# Exploring a nanobody interface with an Exiguobacterium NUDIX hydrolase

The target, a NUDIX hydrolase from Exiguobacterium: MKQSWITEQQLRDSFSMEENYEQTAAVLIPLVEVDGAWHVIFEVRAHTMRRQPGEISFPGGRLDPGETPVEAAVRETSEELLLAMEEIEVIGRLQPLATPHRQLIYPFVGVIPKLPDVRHTDEVDHLFSIPVETLLLLDPFHGEMEWTMNPDQNIPFDRMANAKAYEKRVIKMREPFYEHEDYIIWGLTGKILTQFIKRLKENVFKPI

The starting nanobody: EVQLVESGGGLVQAGGSLRLSCVASGIDVEDYQLAWYRQPPGNERDWVATILAGYVSYADSVKGRFTVSRDNAKNTLYLQMNSLEPEDTATYYCWDDFDQIWGQGTLVTVSS

Folding the sequences together gives this model.
């Protein structure tokens, strides 16, 4: 029999409605006053986490359904720093970051009442802090990368319209690296920290 | 030295269109992650769109109405804004993620 083996149902099943949601996450830069000096709190992520084990981050995570970004930032900070949500005072926002992986990150700045004592939870290995005045003096170094799209030999350029538009491409990527004691802060956290430091410098050269 | 210069802003009636330009110097626009942001009056700066390696991502509020393109020969990034609404009123900024640099911005005012 010379009948088609592709059925209408196979077509319908193959092209069912896609989930077309970009992932949205929020973080909070926690500020705390310790002995008359302002500090920023950082997390070292638990080594058992699926994503970014042992990496340095700000408290945060994905939005729950129906949550605003600021609500997610406060909720995640409350959970990870073991604070009541009412103890977290959001005082501002930095610019959202769009990542190459279609993730949108909303960074917030908030004040908390005291230095939390959090160790070895399911999400947090430990916390550390850096004085704001120290951050203003840090000079990050940069790692630069080039991403190259190399067309494979199977691409039939001689048969493609406008083939020159699809030749080898080079994309430049740059990562800031902040060193403090034995810690190195980089990646998305480093980019957010860069925004924080730049915003603070633009307003004043002194701690707020 | 990297510089970004936005232009094309102005006053437009609701339902109208504008095209913004961002002329770059010191970088080649095709090799960098570039973005459009906007700052409505009295509000924080917000993300509009990002282009990386020819792929463009849009904020939900502008998807289907705004289109990013580039002209590599002119080293220019464009934002085509269609079906403009009063809520689109803002200063629009070009952003270079590699160098962490803003342009000076161009004001768009959409009247009802």
């Amino acid at each position: 029999m010379k009948q088609s083996w592709i059925t209408e149902q196979q077509l319908r099943d193959s092209f069912s409605m896609e989930e077309n949601y970009e992932q949205t996450a929020a973080v909070l830069i926690p500020l705390v006053e310790v002995d008359g000096a302002w500090h920023v709190i950082f997390e070292v992520r638990a080594h058992t986490m699926r994503r970014q084990p042992g990496e340095i981050s700000f408290p945060g995570g994905r939005l729950d359904p129906g949550e605003t970004p600021v609500e997610a930032a406060v909720r995640e900070t409350s959970e990870e720093l073991l604070l009541a949500m009412e103890e977290i005072e959001v005082i501002g926002r930095l610019q959202p970051l769009a990542t190459p992986h279609r993730q949108l990150i909303y960074p917030f700045v908030g004040v908390i009442p005291k230095l939390p004592d959090v160790r070895h939870t399911d999400e947090v290995d430990h916390l550390f802090s850096i004085p704001v005045e120290t951050l203003l003096l840090l000079d990050p170094f940069h790692g630069e990368m080039e991403w190259t799209m190399n067309p494979d030999q199977n691409i039939p350029f001689d048969r493609m319209a406008n083939a020159k538009a699809y030749e080898k491409r080079v994309i430049k990527m740059r990562e800031p690296f902040y060193e403090h004691e034995d810690y190195i802060i980089w990646g998305l956290t480093g980019k957010i920290l860069t925004q924080f430091i730049k915003r603070l410098k633009e307003n004043v050269f002194k701690p707020i | 030295e990297v510089q970004l210069v936005e232009s094309g802003g102005g006053l437009v009636q609701a339902g109208g269109s504008l095209r913004l330009s961002c002329v770059a110097s010191g970088i080649d626009v095709e090799d960098y992650q570039l973005a459009w942001y906007r700052q409505p009056p009295g509000n924080e700066r917000d993300w509009v769109a990002t282009i990386l390696a020819g792929y463009v991502s849009y904020a939900d509020s502008v998807k289907g109405r705004f289109t990013v393109s580039r002209d590599n020969a002119k080293n220019t990034l464009y934002l085509q804004m269609n079906s403009l609404e009063p809520e689109d009123t803002a200063t629009y900024y070009c952003w270079d993620d590699f160098d962490q640099i803003w342009g000076q911005g161009t004001l768009v005012t959409v009247s009802s």

Every structure and binding effect here is computed rather than measured. Numbering runs sequentially along each chain, not by an antibody scheme.

The target site spans strand and loop residues from Arg93 to Tyr106, a strand from Ile171 to Glu175, and a helix bearing Lys191 and Lys198. The nanobody meets it with its three binding loops (CDRs) and its framework. Each variant is compared with the parent sequence, the best design so far.

## 1. Y32S/A53E/D99S

Predicted binding deteriorates after Y32S/A53E/D99S. In the parent, Tyr32 rests against target Lys172, Ala53 touches target Ile171, and Asp99 forms a salt bridge with target Arg174. Losing a ring and a charge pair while placing an acid beside a hydrophobic residue could all hurt, but the variant cannot be placed reliably.

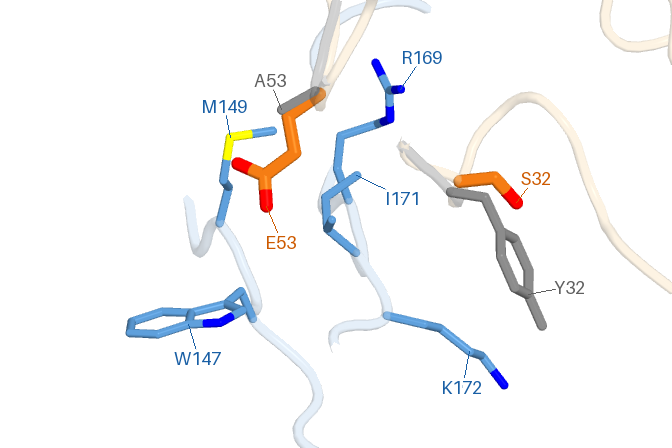
A53E and Y32S overlaid on the parent pose near target Ile171 and Lys172, with old side chains gray, new ones orange and target residues blue. The close-ups each come from a single predicted structure, whose polar contacts are dashed; the text goes by what most predictions agree on, which may be fewer bonds.

## 2. T50S/S57D

Relative to the parent sequence, T50S/S57D weakens the modelled interaction. In CDR2, Thr50 only grazes target Ala98, and Ser57 target Arg102. An aspartate might pair with that arginine, but no dependable pose emerges, and such light contacts do not explain the decline.

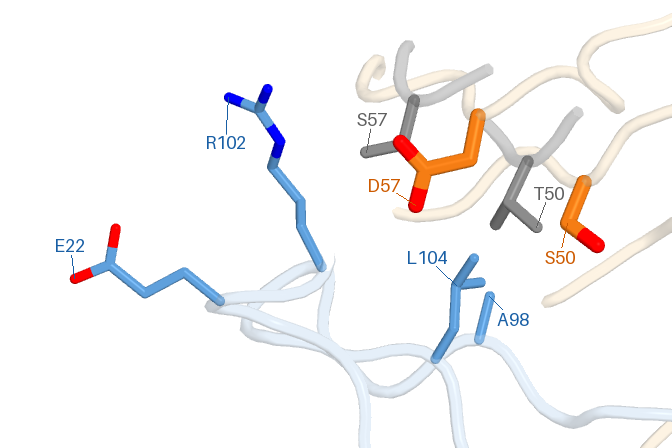
S57D and T50S with target Glu22, Ala98, Arg102 and Leu104.

## 3. Q33K/S57D

Q33K/S57D is predicted to reduce affinity. Gln33 in CDR1 brushes target Ala98 and Pro100, which offer lysine no countercharge. The pose is uncertain, and with S57D present again, lysine cannot be blamed alone.

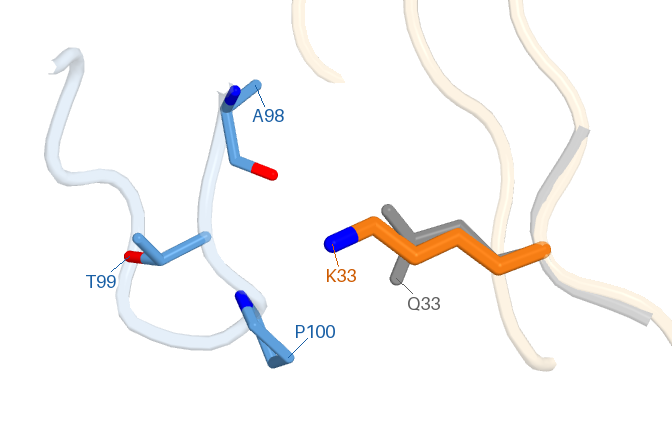
Q33K overlaid on the parent pose beside target Ala98, Thr99 and Pro100.

## 4. E30Q/Y58N

The computed binding outlook for E30Q/Y58N is neutral. Glu30 in CDR1 hydrogen-bonds to target Arg169 through its backbone, which glutamine could also do, and Tyr58 in CDR2 hardly reaches target Glu22. Neither side chain seems important, although the variant's pose is unresolved. The parent stays.

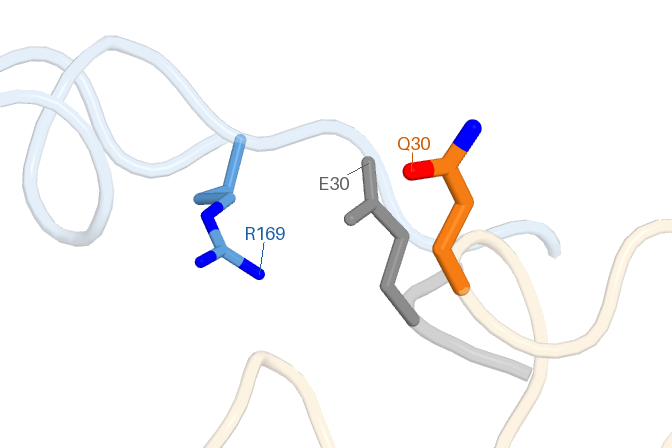
E30Q beside target Arg169.

## 5. Q33L/F98W/D99W

With Q33L/F98W/D99W, predicted binding declines. Phe98 in CDR3 lies against target Glu144 and Lys172 through Arg174. Adjacent tryptophans may crowd this patch, while Asp99's charge and Gln33's polar tip disappear. Without a reliable model, these possibilities remain inseparable.

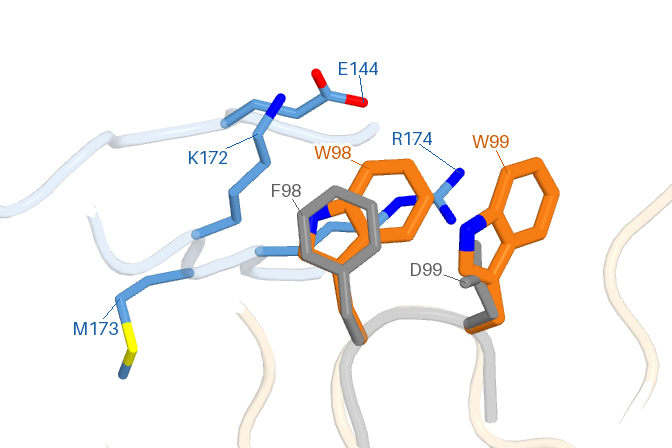
F98W and D99W overlaid on the parent pose near target Glu144, Lys172, Met173 and Arg174.

## 6. Y32W/W95S/Q100D

Y32W/W95S/Q100D makes the modelled interaction weaker than the parent's. It enlarges the ring beside target Lys172, shrinks a CDR3 residue with no stable target contact, and puts an acid where Gln100's backbone bonds to target Lys198. Trp95 might support its loop, but no trustworthy pose shows the cause.

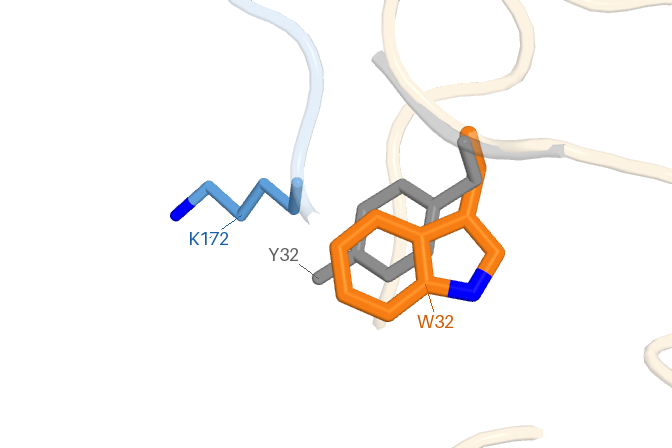
Y32W overlaid on the parent pose beside target Lys172.

## 7. A53D/G54I/F98L

The prediction for A53D/G54I/F98L is lower affinity. An acid again replaces the alanine next to target Ile171, isoleucine may stiffen CDR2 near target Arg169, and position 98 loses its ring. Each is a plausible cost, though the binding geometry is uncertain.

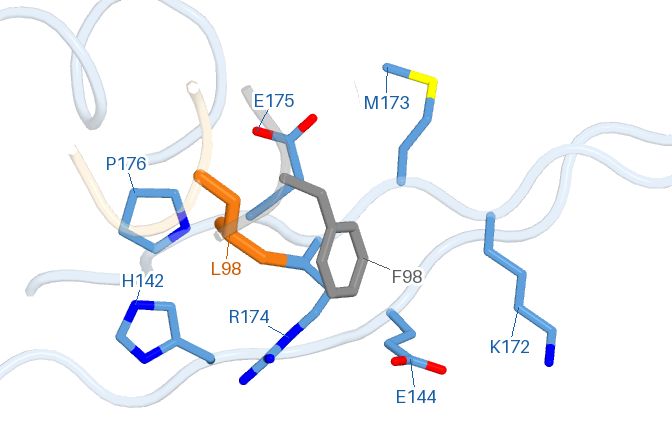
F98L among target His142, Glu144 and Lys172 through Pro176.

## 8. Y32D/T50I/Q100L

The computed outlook for Y32D/T50I/Q100L is positive, and it becomes the parent sequence. The nanobody shifts. Asp32 forms a salt bridge with target Arg174, replacing tyrosine's contact with target Lys172. Ile50 packs against target Pro96, where threonine had only grazed target Ala98. Leu100 keeps the backbone bond to target Lys198 and nestles against target Thr194, Gln195 and Lys198.

Framework Glu44 also gains a salt bridge with target Arg93, while Asp97 loses its bridge to target Lys191, and Asp31 and Tyr37 lose hydrogen bonds. The added packing and new charge pairs apparently outweigh these losses, but no single mutation can take credit.

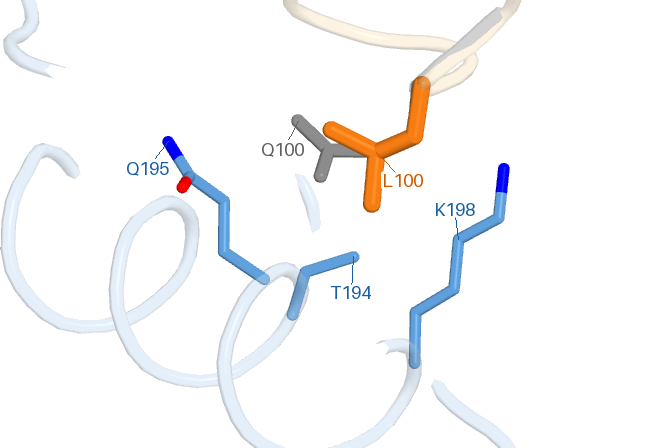
Q100L with target Thr194, Gln195 and Lys198, the old binder overlaid on the new pose.

## 9. D97E/D99S

Predicted binding improves greatly after D97E/D99S, and both mutations join the parent sequence. Like the aspartate before it, Glu97 touches target Leu97, but it also recovers the salt bridge to target Lys191, probably because it is one methylene longer.

Ser99 gives up the bridge to target Arg174 and only skims target Lys198. Asp32 already pairs with that arginine, which may make Asp99 dispensable here. In variant 1, D99S had no such backup.

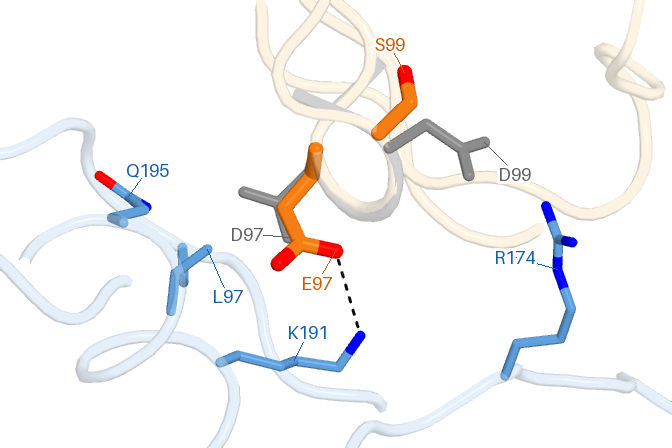
D97E and D99S with target Leu97, Arg174, Lys191 and Gln195.

## 10. Y55I/F98S/S99Y

Against the parent sequence, Y55I/F98S/S99Y gives a weaker modelled interaction. Ile55 in CDR2 retains tyrosine's contact with target Arg102. Ser98 trades ring packing against target His142 and Arg174 for a backbone hydrogen bond to the arginine. Tyr99 now leans on that arginine too, but Asp32's salt bridge is lost, suggesting that a ring one position along is an inadequate substitute.

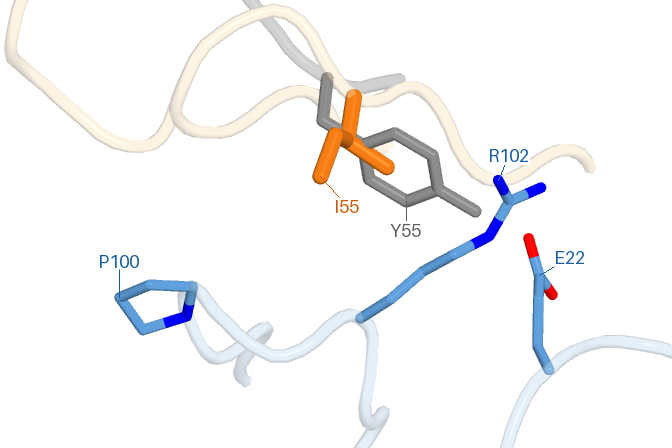
Y55I with target Glu22, Pro100 and Arg102.

## 11. Y55D/F98M/L100V

Y55D/F98M/L100V is predicted to reduce affinity sharply. Asp55 gains a salt bridge with target Arg102, and Val100 keeps leucine's partners. Met98 touches target Arg174 and Pro176 but leaves target His142. Asp32's bridge disappears, as does one between framework Asp46 and target Arg93. A new charge pair apparently cannot offset these losses.

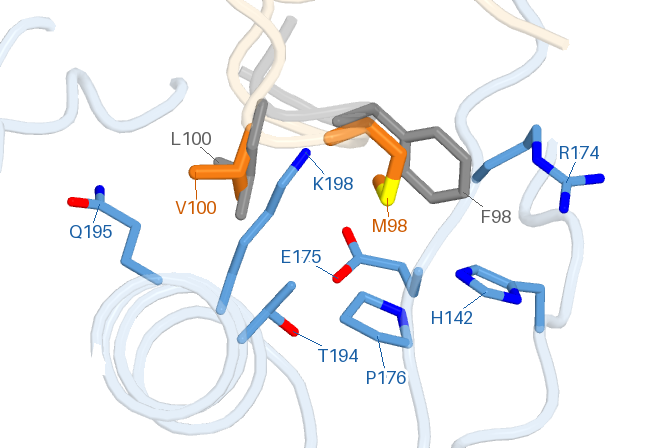
L100V and F98M with target His142, Arg174, Pro176, Thr194, Gln195 and Lys198.

## 12. D32N/Y58W/L100N

The computed outlook for D32N/Y58W/L100N is strongly negative. Asn32 lacks the charge that paired with target Arg174, and polar Asn100 abandons the target helix. Neither these nor Trp58 holds a lasting contact. The nanobody shifts, and Glu44 swaps target Arg93 for target Arg199. Two anchors have probably gone together.

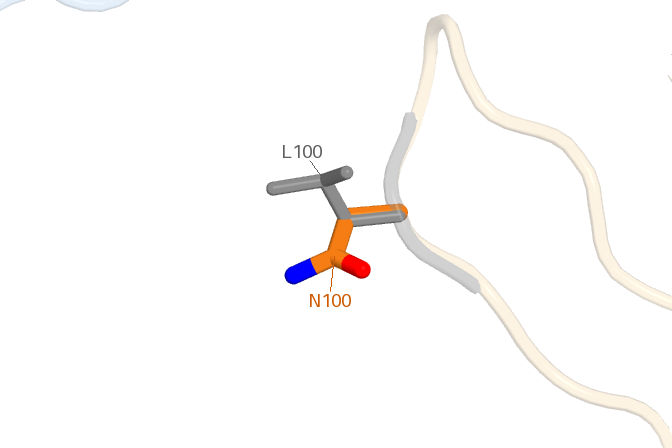
L100N, with the old binder overlaid on the new pose and no target residue near enough to draw.

## 13. A53F/E97L

Predicted binding deteriorates steeply after A53F/E97L. Leucine cannot reproduce Glu97's salt bridge with target Lys191, and phenylalanine may be too bulky beside target Ile171. Both are inferences from the parent, since the variant has no reliable pose.

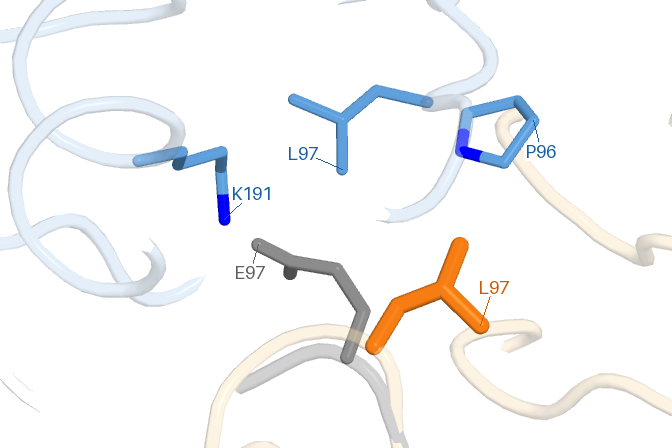
E97L overlaid on the parent pose near target Pro96, Leu97 and Lys191.

## 14. Q33R/E97N/S99N

Compared with the parent sequence, Q33R/E97N/S99N makes the modelled interaction much weaker. The parent's Gln33 packs against target Ala98 and hydrogen-bonds to its backbone, a fit arginine may disrupt. Asn97 is shorter than glutamate and uncharged, so it cannot form the bridge to target Lys191. Position 99 had little contact to lose. The pose is too uncertain to confirm these readings.

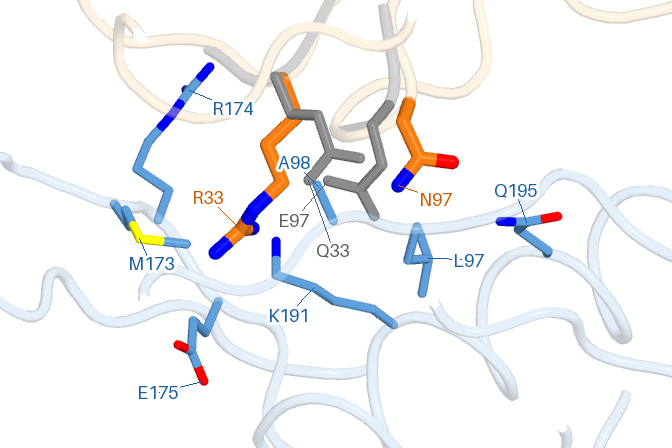
Q33R and E97N overlaid on the parent pose near target Leu97, Ala98, Arg174 and Lys191.

## 15. S57A/F98I

For S57A/F98I, the prediction is a large drop in affinity. Ala57 loses serine's hydrogen bond to target Glu22 and its packing against target Leu104. Ile98 keeps target Arg174 but not target His142. Gln33 releases target Ala98, and Asp32's bridge breaks, as in variants 10 and 11. Phe98 may help hold the arginine in place for Asp32.

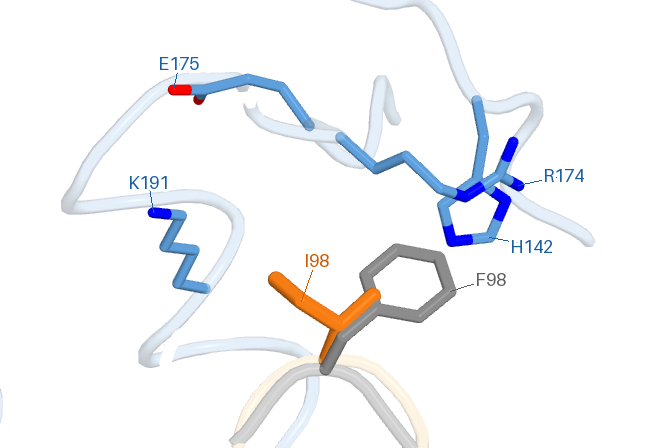
F98I with target His142, Arg174, Glu175 and Lys191.

## What the predictions favor

The best design is variant 9, carrying Y32D/T50I/D97E/D99S/Q100L. It is predicted to bind far better than the start, with moderate confidence in its interface.

Its sequence: EVQLVESGGGLVQAGGSLRLSCVASGIDVEDDQLAWYRQPPGNERDWVAIILAGYVSYADSVKGRFTVSRDNAKNTLYLQMNSLEPEDTATYYCWDEFSLIWGQGTLVTVSS

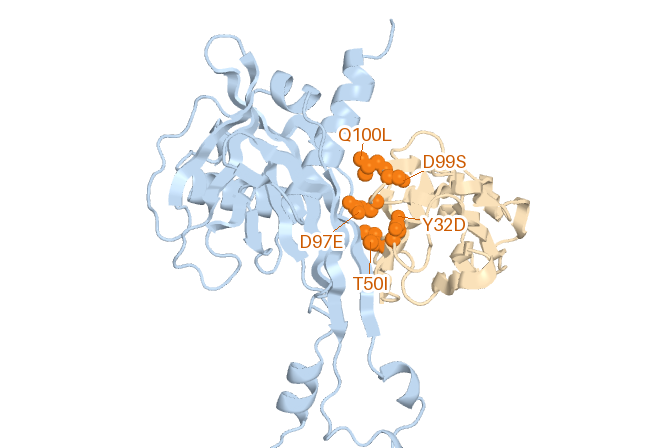
The whole final complex, with the target pale blue, the binder pale orange and side chains that differ from the start as orange spheres.

Mutations always came in groups, so individual preferences are inferred. The predictions favor acids that reach the target's basic residues: Asp32 for Arg174, Glu97 for Lys191, and framework Glu44 and Asp46 for Arg93. They also favor hydrophobic packing, with Ile50 on target Pro96, Leu100 on the target helix, and Phe98 against target His142 and Arg174. Gln33 and Ser57 supply hydrogen bonds to the target's Ala98 backbone and Glu22.

They argue against acidic or bulky residues at binder position 53, basic ones at 33, neutralizing Asp32 or Glu97, putting asparagine in place of Leu100, and replacing Phe98.